How can a small protein fit a surface where acidic side chains, aromatic rings, leucines and exposed backbone lie side by side? Covering nonpolar groups is generally rewarding, but polar groups that lose their water need new partners. This is the problem posed by the target, ribosomal protein S18-alanine N-acetyltransferase, to a minibinder of 64 residues.

The target sequence is: MALNNVNLGYTREFTKRDLNQVMEIAESSFSEYYSNGLIMDLHKSWPQAFRVYVFGDRIIGFIVGSKVNSEEARVLLLAVDENYRGMGIGRLLLDEFLQLCLRENIISVRLEVRTDNDRAISFYKKLGFVITARMKAYYSDSSDAFTMWKVI

The starting binder is: MIINHYRYYLDPDDKNSVLVEIMKMYDEETGKYSAKLYFATRVKKLTESQKKRLEELKKKYGIK

A model of the two together, with the target as the first chain:
Amino acid sequence: MALNNVNLGYTREFTKRDLNQVMEIAESSFSEYYSNGLIMDLHKSWPQAFRVYVFGDRIIGFIVGSKVNSEEARVLLLAVDENYRGMGIGRLLLDEFLQLCLRENIISVRLEVRTDNDRAISFYKKLGFVITARMKAYYSDSSDAFTMWKVI
Amino acid sequence: MIINHYRYYLDPDDKNSVLVEIMKMYDEETGKYSAKLYFATRVKKLTESQKKRLEELKKKYGIK
């Protein structure tokens, strides 16, 4: 039976032992290439912001971000295993990231999303993000991104 | 740590070329800047012009 109940899992900070599973989710979720070194450097830069959703021994989703300046942060990656989408996991991860931002006196958060990713755009809009710009040929396959932004 | 990301194609007139990302980092505790370069495209070999562009970017950002 598909896992319908978020209470069966929990979130915690990423650790190095999670790297391979996080990389597997990233590879299946994004067309961009992300190296292990990049992921570990993002973790080092702001460890509390790199969170995973765990069910049993499996990593089901993760979020990682960075600080742009003292008042602005950026969600760099947010992904949930495709077999577990629609269960509120992405929202839980993003909400925890936003709460961390509030605790650190960050007042706004931005992200980029492919202009053709209607599901992600709708997801972020429901969470109060608005499109503020379109960046031409932003991704490695020359596709465009929307910049989305939220005052928290 | 404050991180700013800059993205560059190694062939500026060819958006299907190799894409790189530079993370420019500022450590608020030490006051030190640093930078690292990452490929955003899987690459086996670079052309000579791509190698020249890569070295220019590394020099611009103080990357060895």

Every structure and outcome here comes from a computer prediction, and none has been confirmed by experiment. Each mutant is made from the running best, initially the starting binder, and compared with it.

What happens with E to R at position 21, in the binder's second strand? The calculation favors this mutant, and it becomes the running best. The glutamate only grazes target L38. The arginine forms a salt bridge with target E32, hydrogen bonds to the target's Y34 and Y33 backbone, and lies against its Y34 and L38. A long, positive side chain plausibly suits this partly acidic, partly nonpolar patch better than a shorter, negative one.

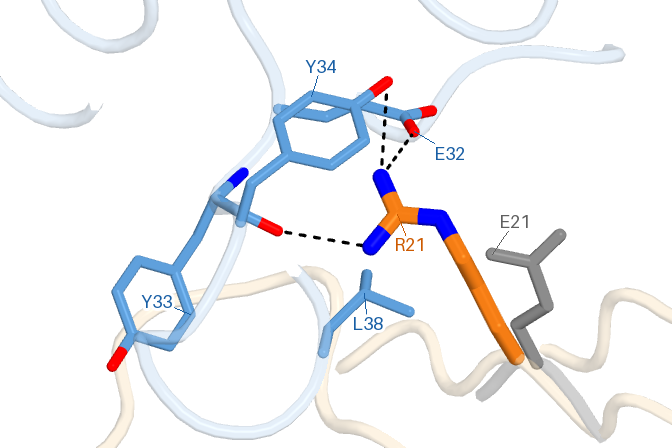
E to R at position 21, with the old side chain in gray, the new one in orange, and target E32, Y33, Y34 and L38 in blue. Only one of the repeated predictions is pictured each time, with dashes for its possible hydrogen bonds; the discussion ignores those that don't recur across predictions.

How does Y to W at position 38, in the third strand, fare? It is strongly disfavored. The tyrosine rests against target L38 and D41 and hydrogen bonds to that aspartate, whereas the mutant cannot be placed reliably on the target. Tryptophan is larger and lacks the hydroxyl, and either difference may matter.

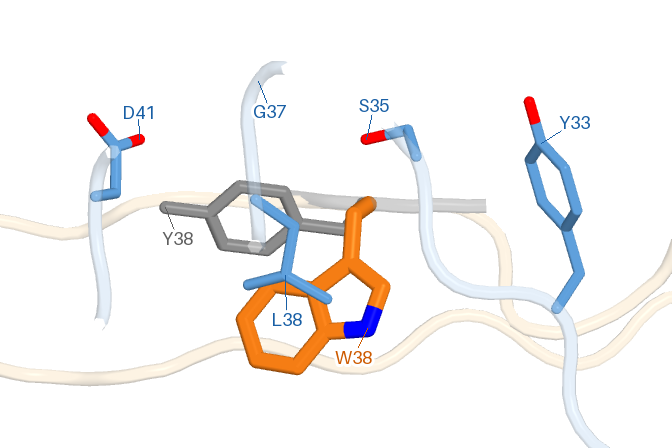
Y to W at position 38, with target Y33, S35, G37, L38 and D41.

What comes of pairing R to Q at position 7 with K to Y at position 36? The calculation disfavors the pair by a wide margin. Binder R7, in the first strand, forms a salt bridge with target E32 and both touches target Y138 and hydrogen bonds to its backbone. Binder K36, in the third strand, pairs with target D41. The mutant has no dependable pose. Losing positive charge opposite these acids is a likely cause, though the two changes cannot be separated.

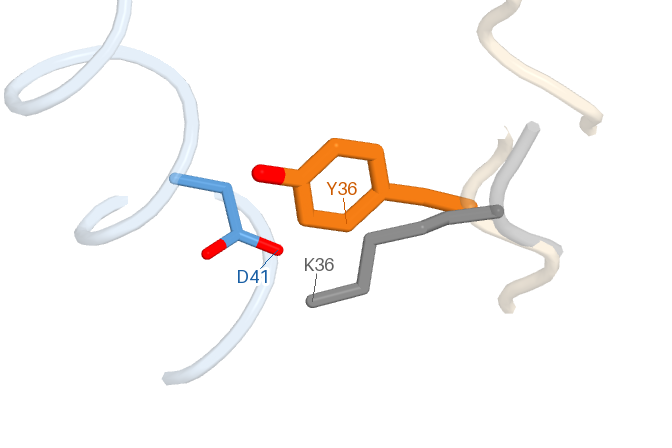
K to Y at position 36, laid onto the earlier pose, with target D41.

And Y to V at position 38? This too is heavily disfavored, and the binder's placement is again uncertain. Valine cannot supply the tyrosine's hydrogen bond to target D41 and has less reach toward target L38. With both a larger and a smaller residue faring badly, tyrosine's particular shape and hydroxyl appear important.

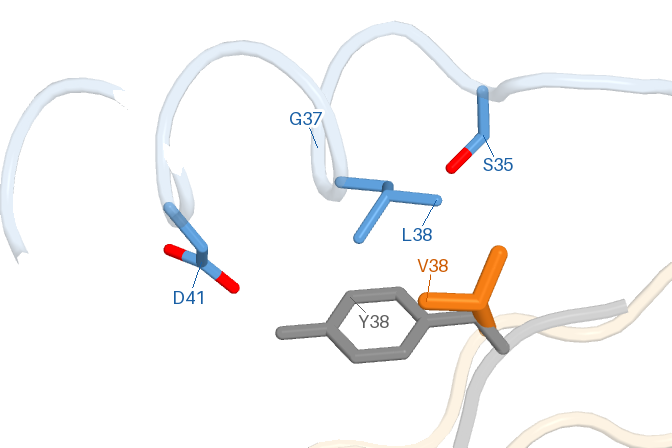
Y to V at position 38, laid onto the earlier pose, with target S35, G37, L38 and D41.

What does A to K at position 40, in a binder loop, do? The result is strongly disfavored by the calculation. The alanine makes a backbone-to-backbone hydrogen bond with target Y33, and no trustworthy arrangement emerges with lysine. A long side chain may be hard to fit where the chains approach so closely.

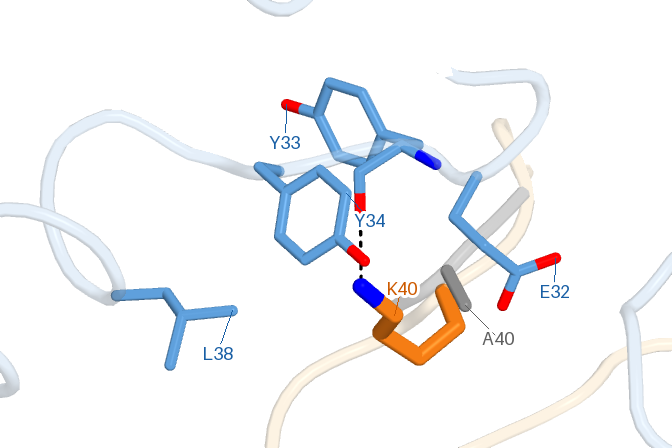
A to K at position 40, with target E32, Y33, Y34 and L38.

What if M to I at position 23 accompanies A to F at position 40? The combination is sharply disfavored. In the second strand, the methionine lies against target L38, which the isoleucine hardly reaches. The phenylalanine contacts target E32, Y34 and L38, but the alanine's backbone bond to target Y33 is gone. Despite some new contacts around target A137 and Y138, binder R7 loses its salt bridge and binder R21 its hydrogen bonds to target Y33 and Y34. The ring may be crowding this polar network, although the isoleucine could share the blame.

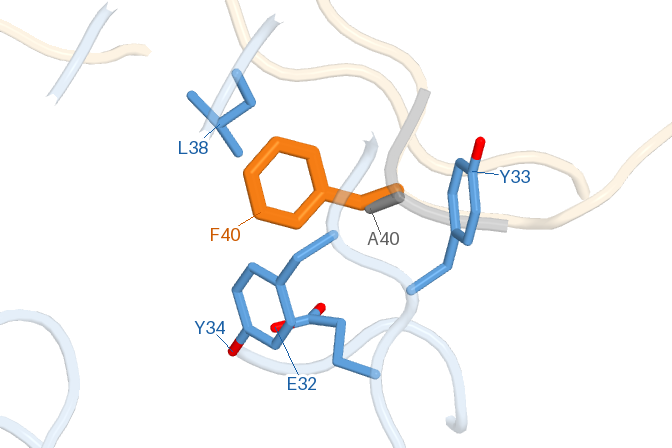
A to F at position 40, with target E32, Y33, Y34 and L38.

How do R to Y at position 7 and Y to I at position 38 fare together? The calculation disfavors them. The binder adopts a different pose, in which its new Y7 makes backbone hydrogen bonds with target L8 and G9, touches target Y53 and L92, and hydrogen bonds to target E96. Binder I38 finds no consistent partner. Removing the links to target E32, Y138 and D41 probably leaves too little to specify the original pose.

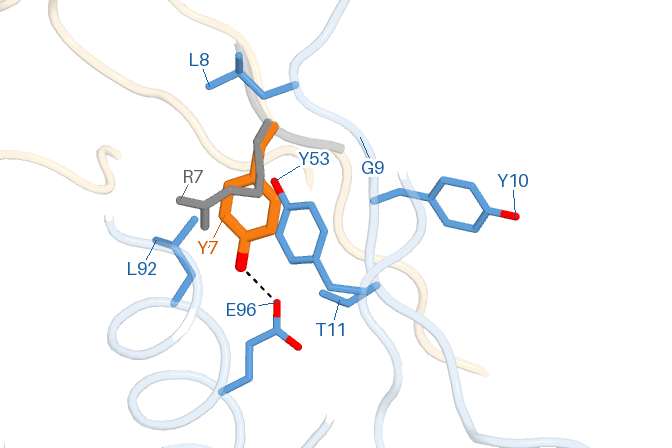
R to Y at position 7, with the old binder laid onto the new pose, among target L8, G9, Y53, L92 and E96.

What is the effect of R to Y at position 42, in a loop? This change is disfavored. Both side chains lean on target Y33, but only arginine forms a salt bridge with target E27, which suggests that the charge contributes.

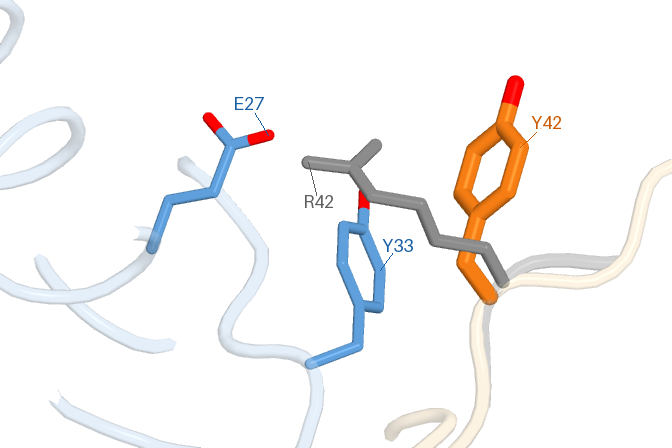
R to Y at position 42, with target E27 and Y33.

What about R to D at position 42? The calculation disfavors it as well. Contact with target Y33 survives, but the salt bridge goes, as does the hydrogen bond from binder R21 to target Y34. As with tyrosine, the missing positive charge near target E27 is a reasonable explanation.

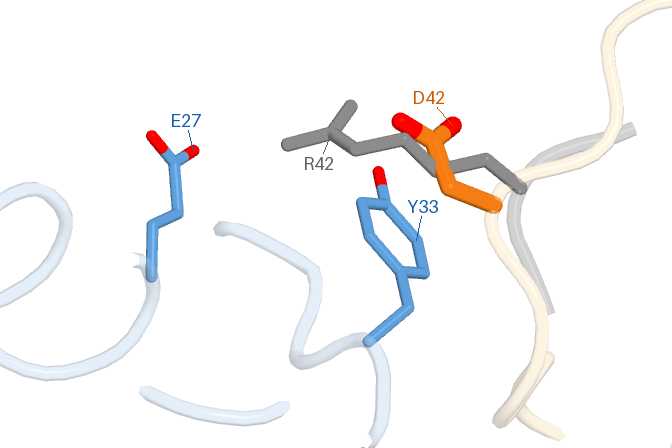
R to D at position 42, with target E27 and Y33.

Where does R to W at position 21 lead? The calculation is roughly indifferent, so arginine stays in the running best. Tryptophan gives up the salt bridge to target E32 and the hydrogen bonds, yet still covers target Y34 and L38, while contacts at the binder's N-terminus reshuffle. A broad nonpolar face can apparently make up for the lost polar links.

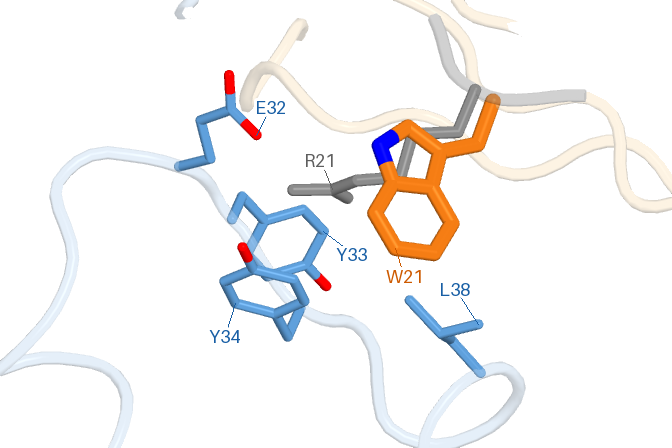
R to W at position 21, with target E32, Y33, Y34 and L38.

What follows from R to Q at position 21 plus F to Q at position 39? This mutant is strongly disfavored and has no reliable pose. Glutamine offers neither arginine's charge for target E32 nor tryptophan's breadth for target Y34 and L38. Binder F39, in the third strand, only brushes target Y33, but might support the binder's own structure. Either change could be responsible.

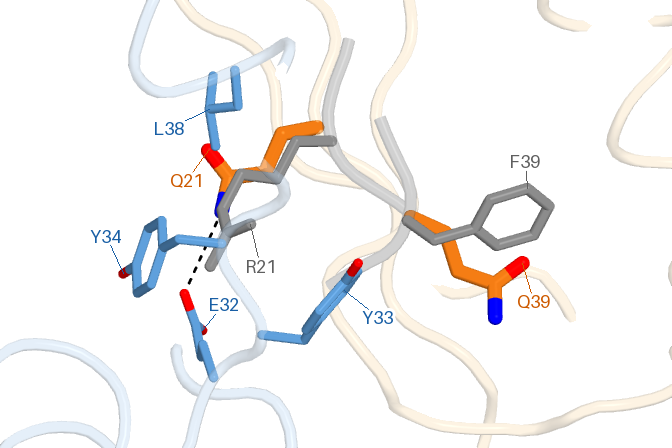
R to Q at position 21 and F to Q at position 39, with target E32, Y33, Y34 and L38.

How about F to L at position 39 with R to L at position 42? The calculation heavily disfavors the pair and leaves the docking uncertain. Both original residues lie by target Y33, and leucine cannot replace the arginine's salt bridge to target E27. This mutant alone cannot show how much each change costs.

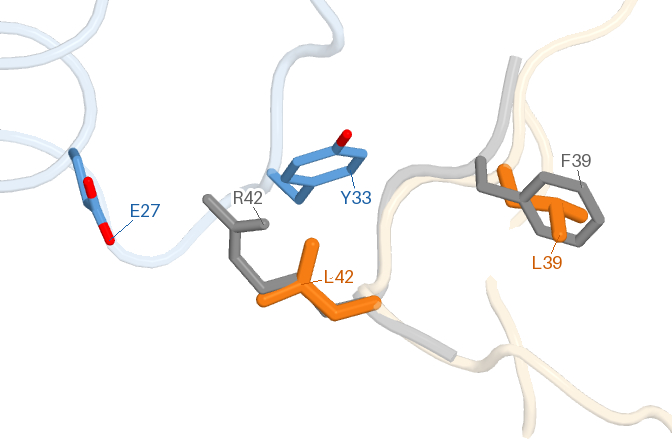
F to L at position 39 and R to L at position 42, with target E27 and Y33.

What does I to F at position 3, in the first strand, bring? It is disfavored. Either side chain merely skims target V68, and binder M1 loses its contact with target N69. These small differences do not clearly explain the result.

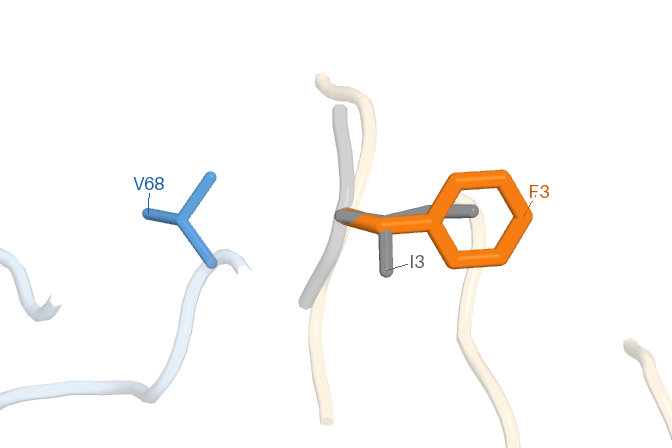
I to F at position 3, with target V68.

How does I to L at position 2, in the same strand, turn out? It is favored by the calculation and joins R21 in the running best. The isoleucine touches target S45 and S66 and shares a backbone hydrogen bond with target K67; the leucine instead rests on target K67 and N69. Binder M1 moves from target N69 to S45, and binder I3 gains target S45 and S66, though binder M23 loses target L38. Moving the side chain's branch away from the backbone may let this end of the strand settle better.

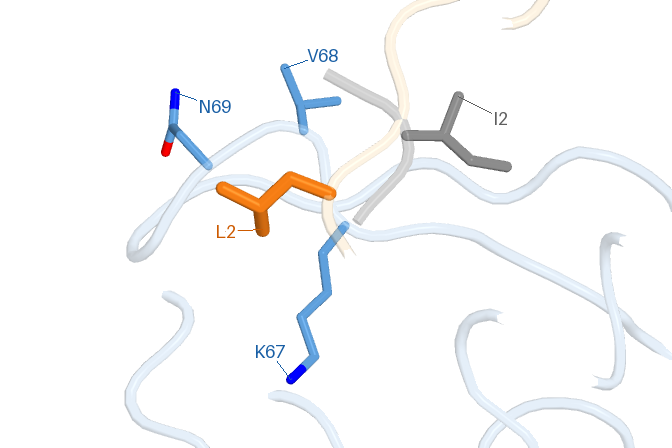
I to L at position 2, with the old binder laid onto the new pose, beside target K67, V68 and N69.

What happens with M to Y at position 23? The calculation strongly disfavors it. The methionine now lies on target L42, whereas the tyrosine meets target L38 and the pose shifts. Binder R21 loses target L38, and binder H5 loses target L76 while gaining a hydrogen bond to target R74. A rigid ring seems to fit less easily here than a flexible chain.

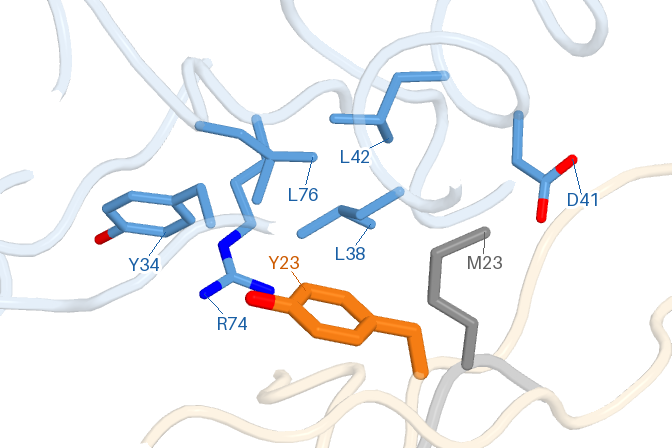
M to Y at position 23, with target Y34, L38, D41, L42, R74 and L76.

And F to L at position 39 on its own? It is disfavored by a wide margin. Leucine makes fuller contact with target Y33 than phenylalanine does, and binder H5 and M25 gain contacts with target R74 and L42, respectively. However, binder M1 and I3 lose target S45, and binder L2 loses target N69. The phenylalanine may therefore act indirectly, by holding the binder's sheet in shape.

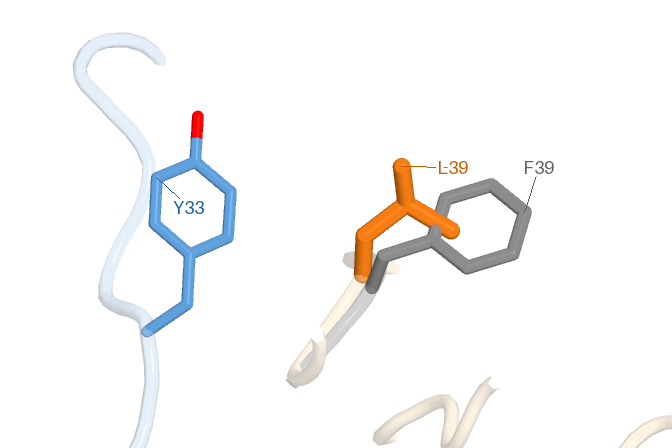
F to L at position 39, with target Y33.

What results from R to F at position 21 and A to P at position 40? The calculation disfavors this mutant. Proline keeps the backbone bond to target Y33 and adds contact with target E32. Of the arginine's partners, phenylalanine retains only target L38, and binder R42 loses its salt bridge too. Those losses plausibly outweigh the gains, but neither change is tested alone.

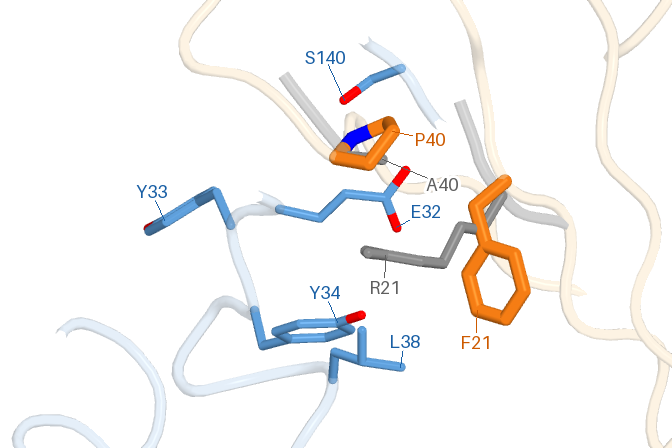
R to F at position 21 and A to P at position 40, with target E32, Y33, Y34, L38 and S140.

How does N to L at position 16 fare alongside K to E at position 36? Together they are strongly disfavored, and no convincing pose is found. The asparagine, in a loop, only grazes target S140, D141 and S142, while the lysine forms a salt bridge with target D41. Setting one acid opposite another is the likelier problem, though that remains an inference.

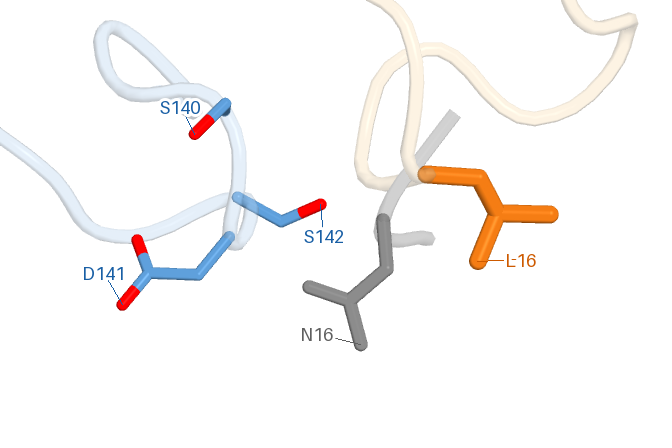
N to L at position 16, laid onto the earlier pose, with target S140, D141 and S142.

What comes of N to Q at position 4 with Y to W at position 9, both in the first strand? The calculation favors the pair, and both enter the running best. Position 4 stays in marginal contact with target V68. The tyrosine hydrogen bonds to the backbone of target A137 and Y139; the tryptophan keeps the former bond and lies against target Y139 and S140. Binder H5 also gains a hydrogen bond to target S66. Better coverage of the target loop is a plausible reason, but the credit belongs to the pair.

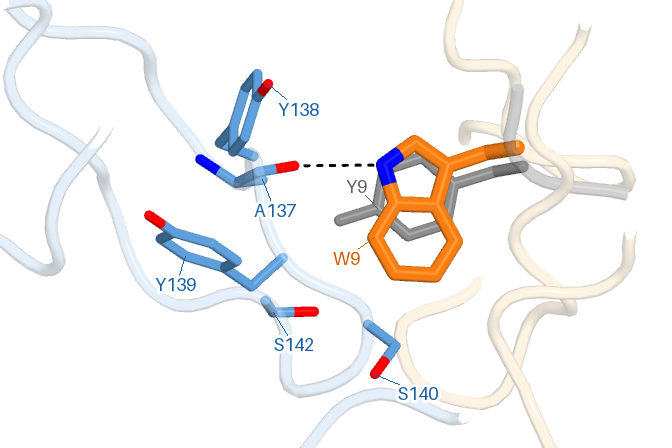
Y to W at position 9, with target A137, Y138, Y139, S140 and S142.

This mutant is the best design overall, and the calculation strongly favors it over the start, with a confidently predicted interface. It carries I to L at position 2, N to Q at position 4, Y to W at position 9 and E to R at position 21.

Its sequence is: MLIQHYRYWLDPDDKNSVLVRIMKMYDEETGKYSAKLYFATRVKKLTESQKKRLEELKKKYGIK

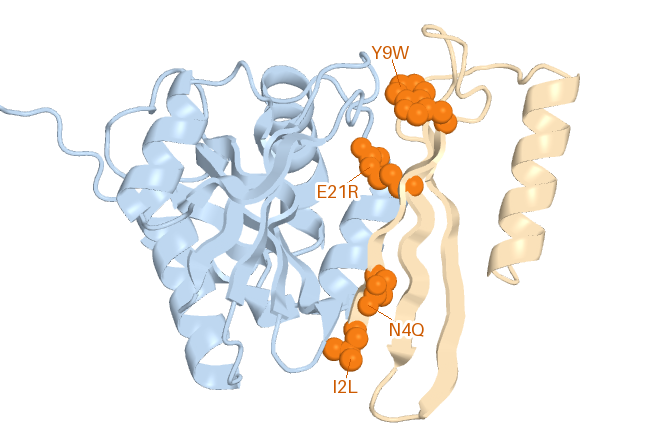
The whole final complex, with the target in pale blue, the binder in pale orange, and side chains that differ from the start as orange spheres.

Against this target, the predictions favor positive side chains opposite the acids: binder R7 and R21 at target E32, and binder K36 at target D41. Tryptophan does about as well at position 21, so covering target Y34 and L38 seems to count alongside charge. Arginine is also preferred at position 42, beside target Y33, although its salt bridge to target E27 is absent from the final model.

Around these charges, the predictions favor binder Y38 against target L38 and D41, a flexible binder M23 over target L38 and L42, and a small binder A40 where the backbone meets target Y33. Along the first strand, they favor binder L2 and I3 near target K67, and binder W9, tested only together with Q4, on target Y139 and S140. They argue against removing the positive charges at positions 7, 36 and 42, adding bulk at positions 3, 23 or 40, and replacing binder Y38 or F39, even though the latter hardly reaches the target.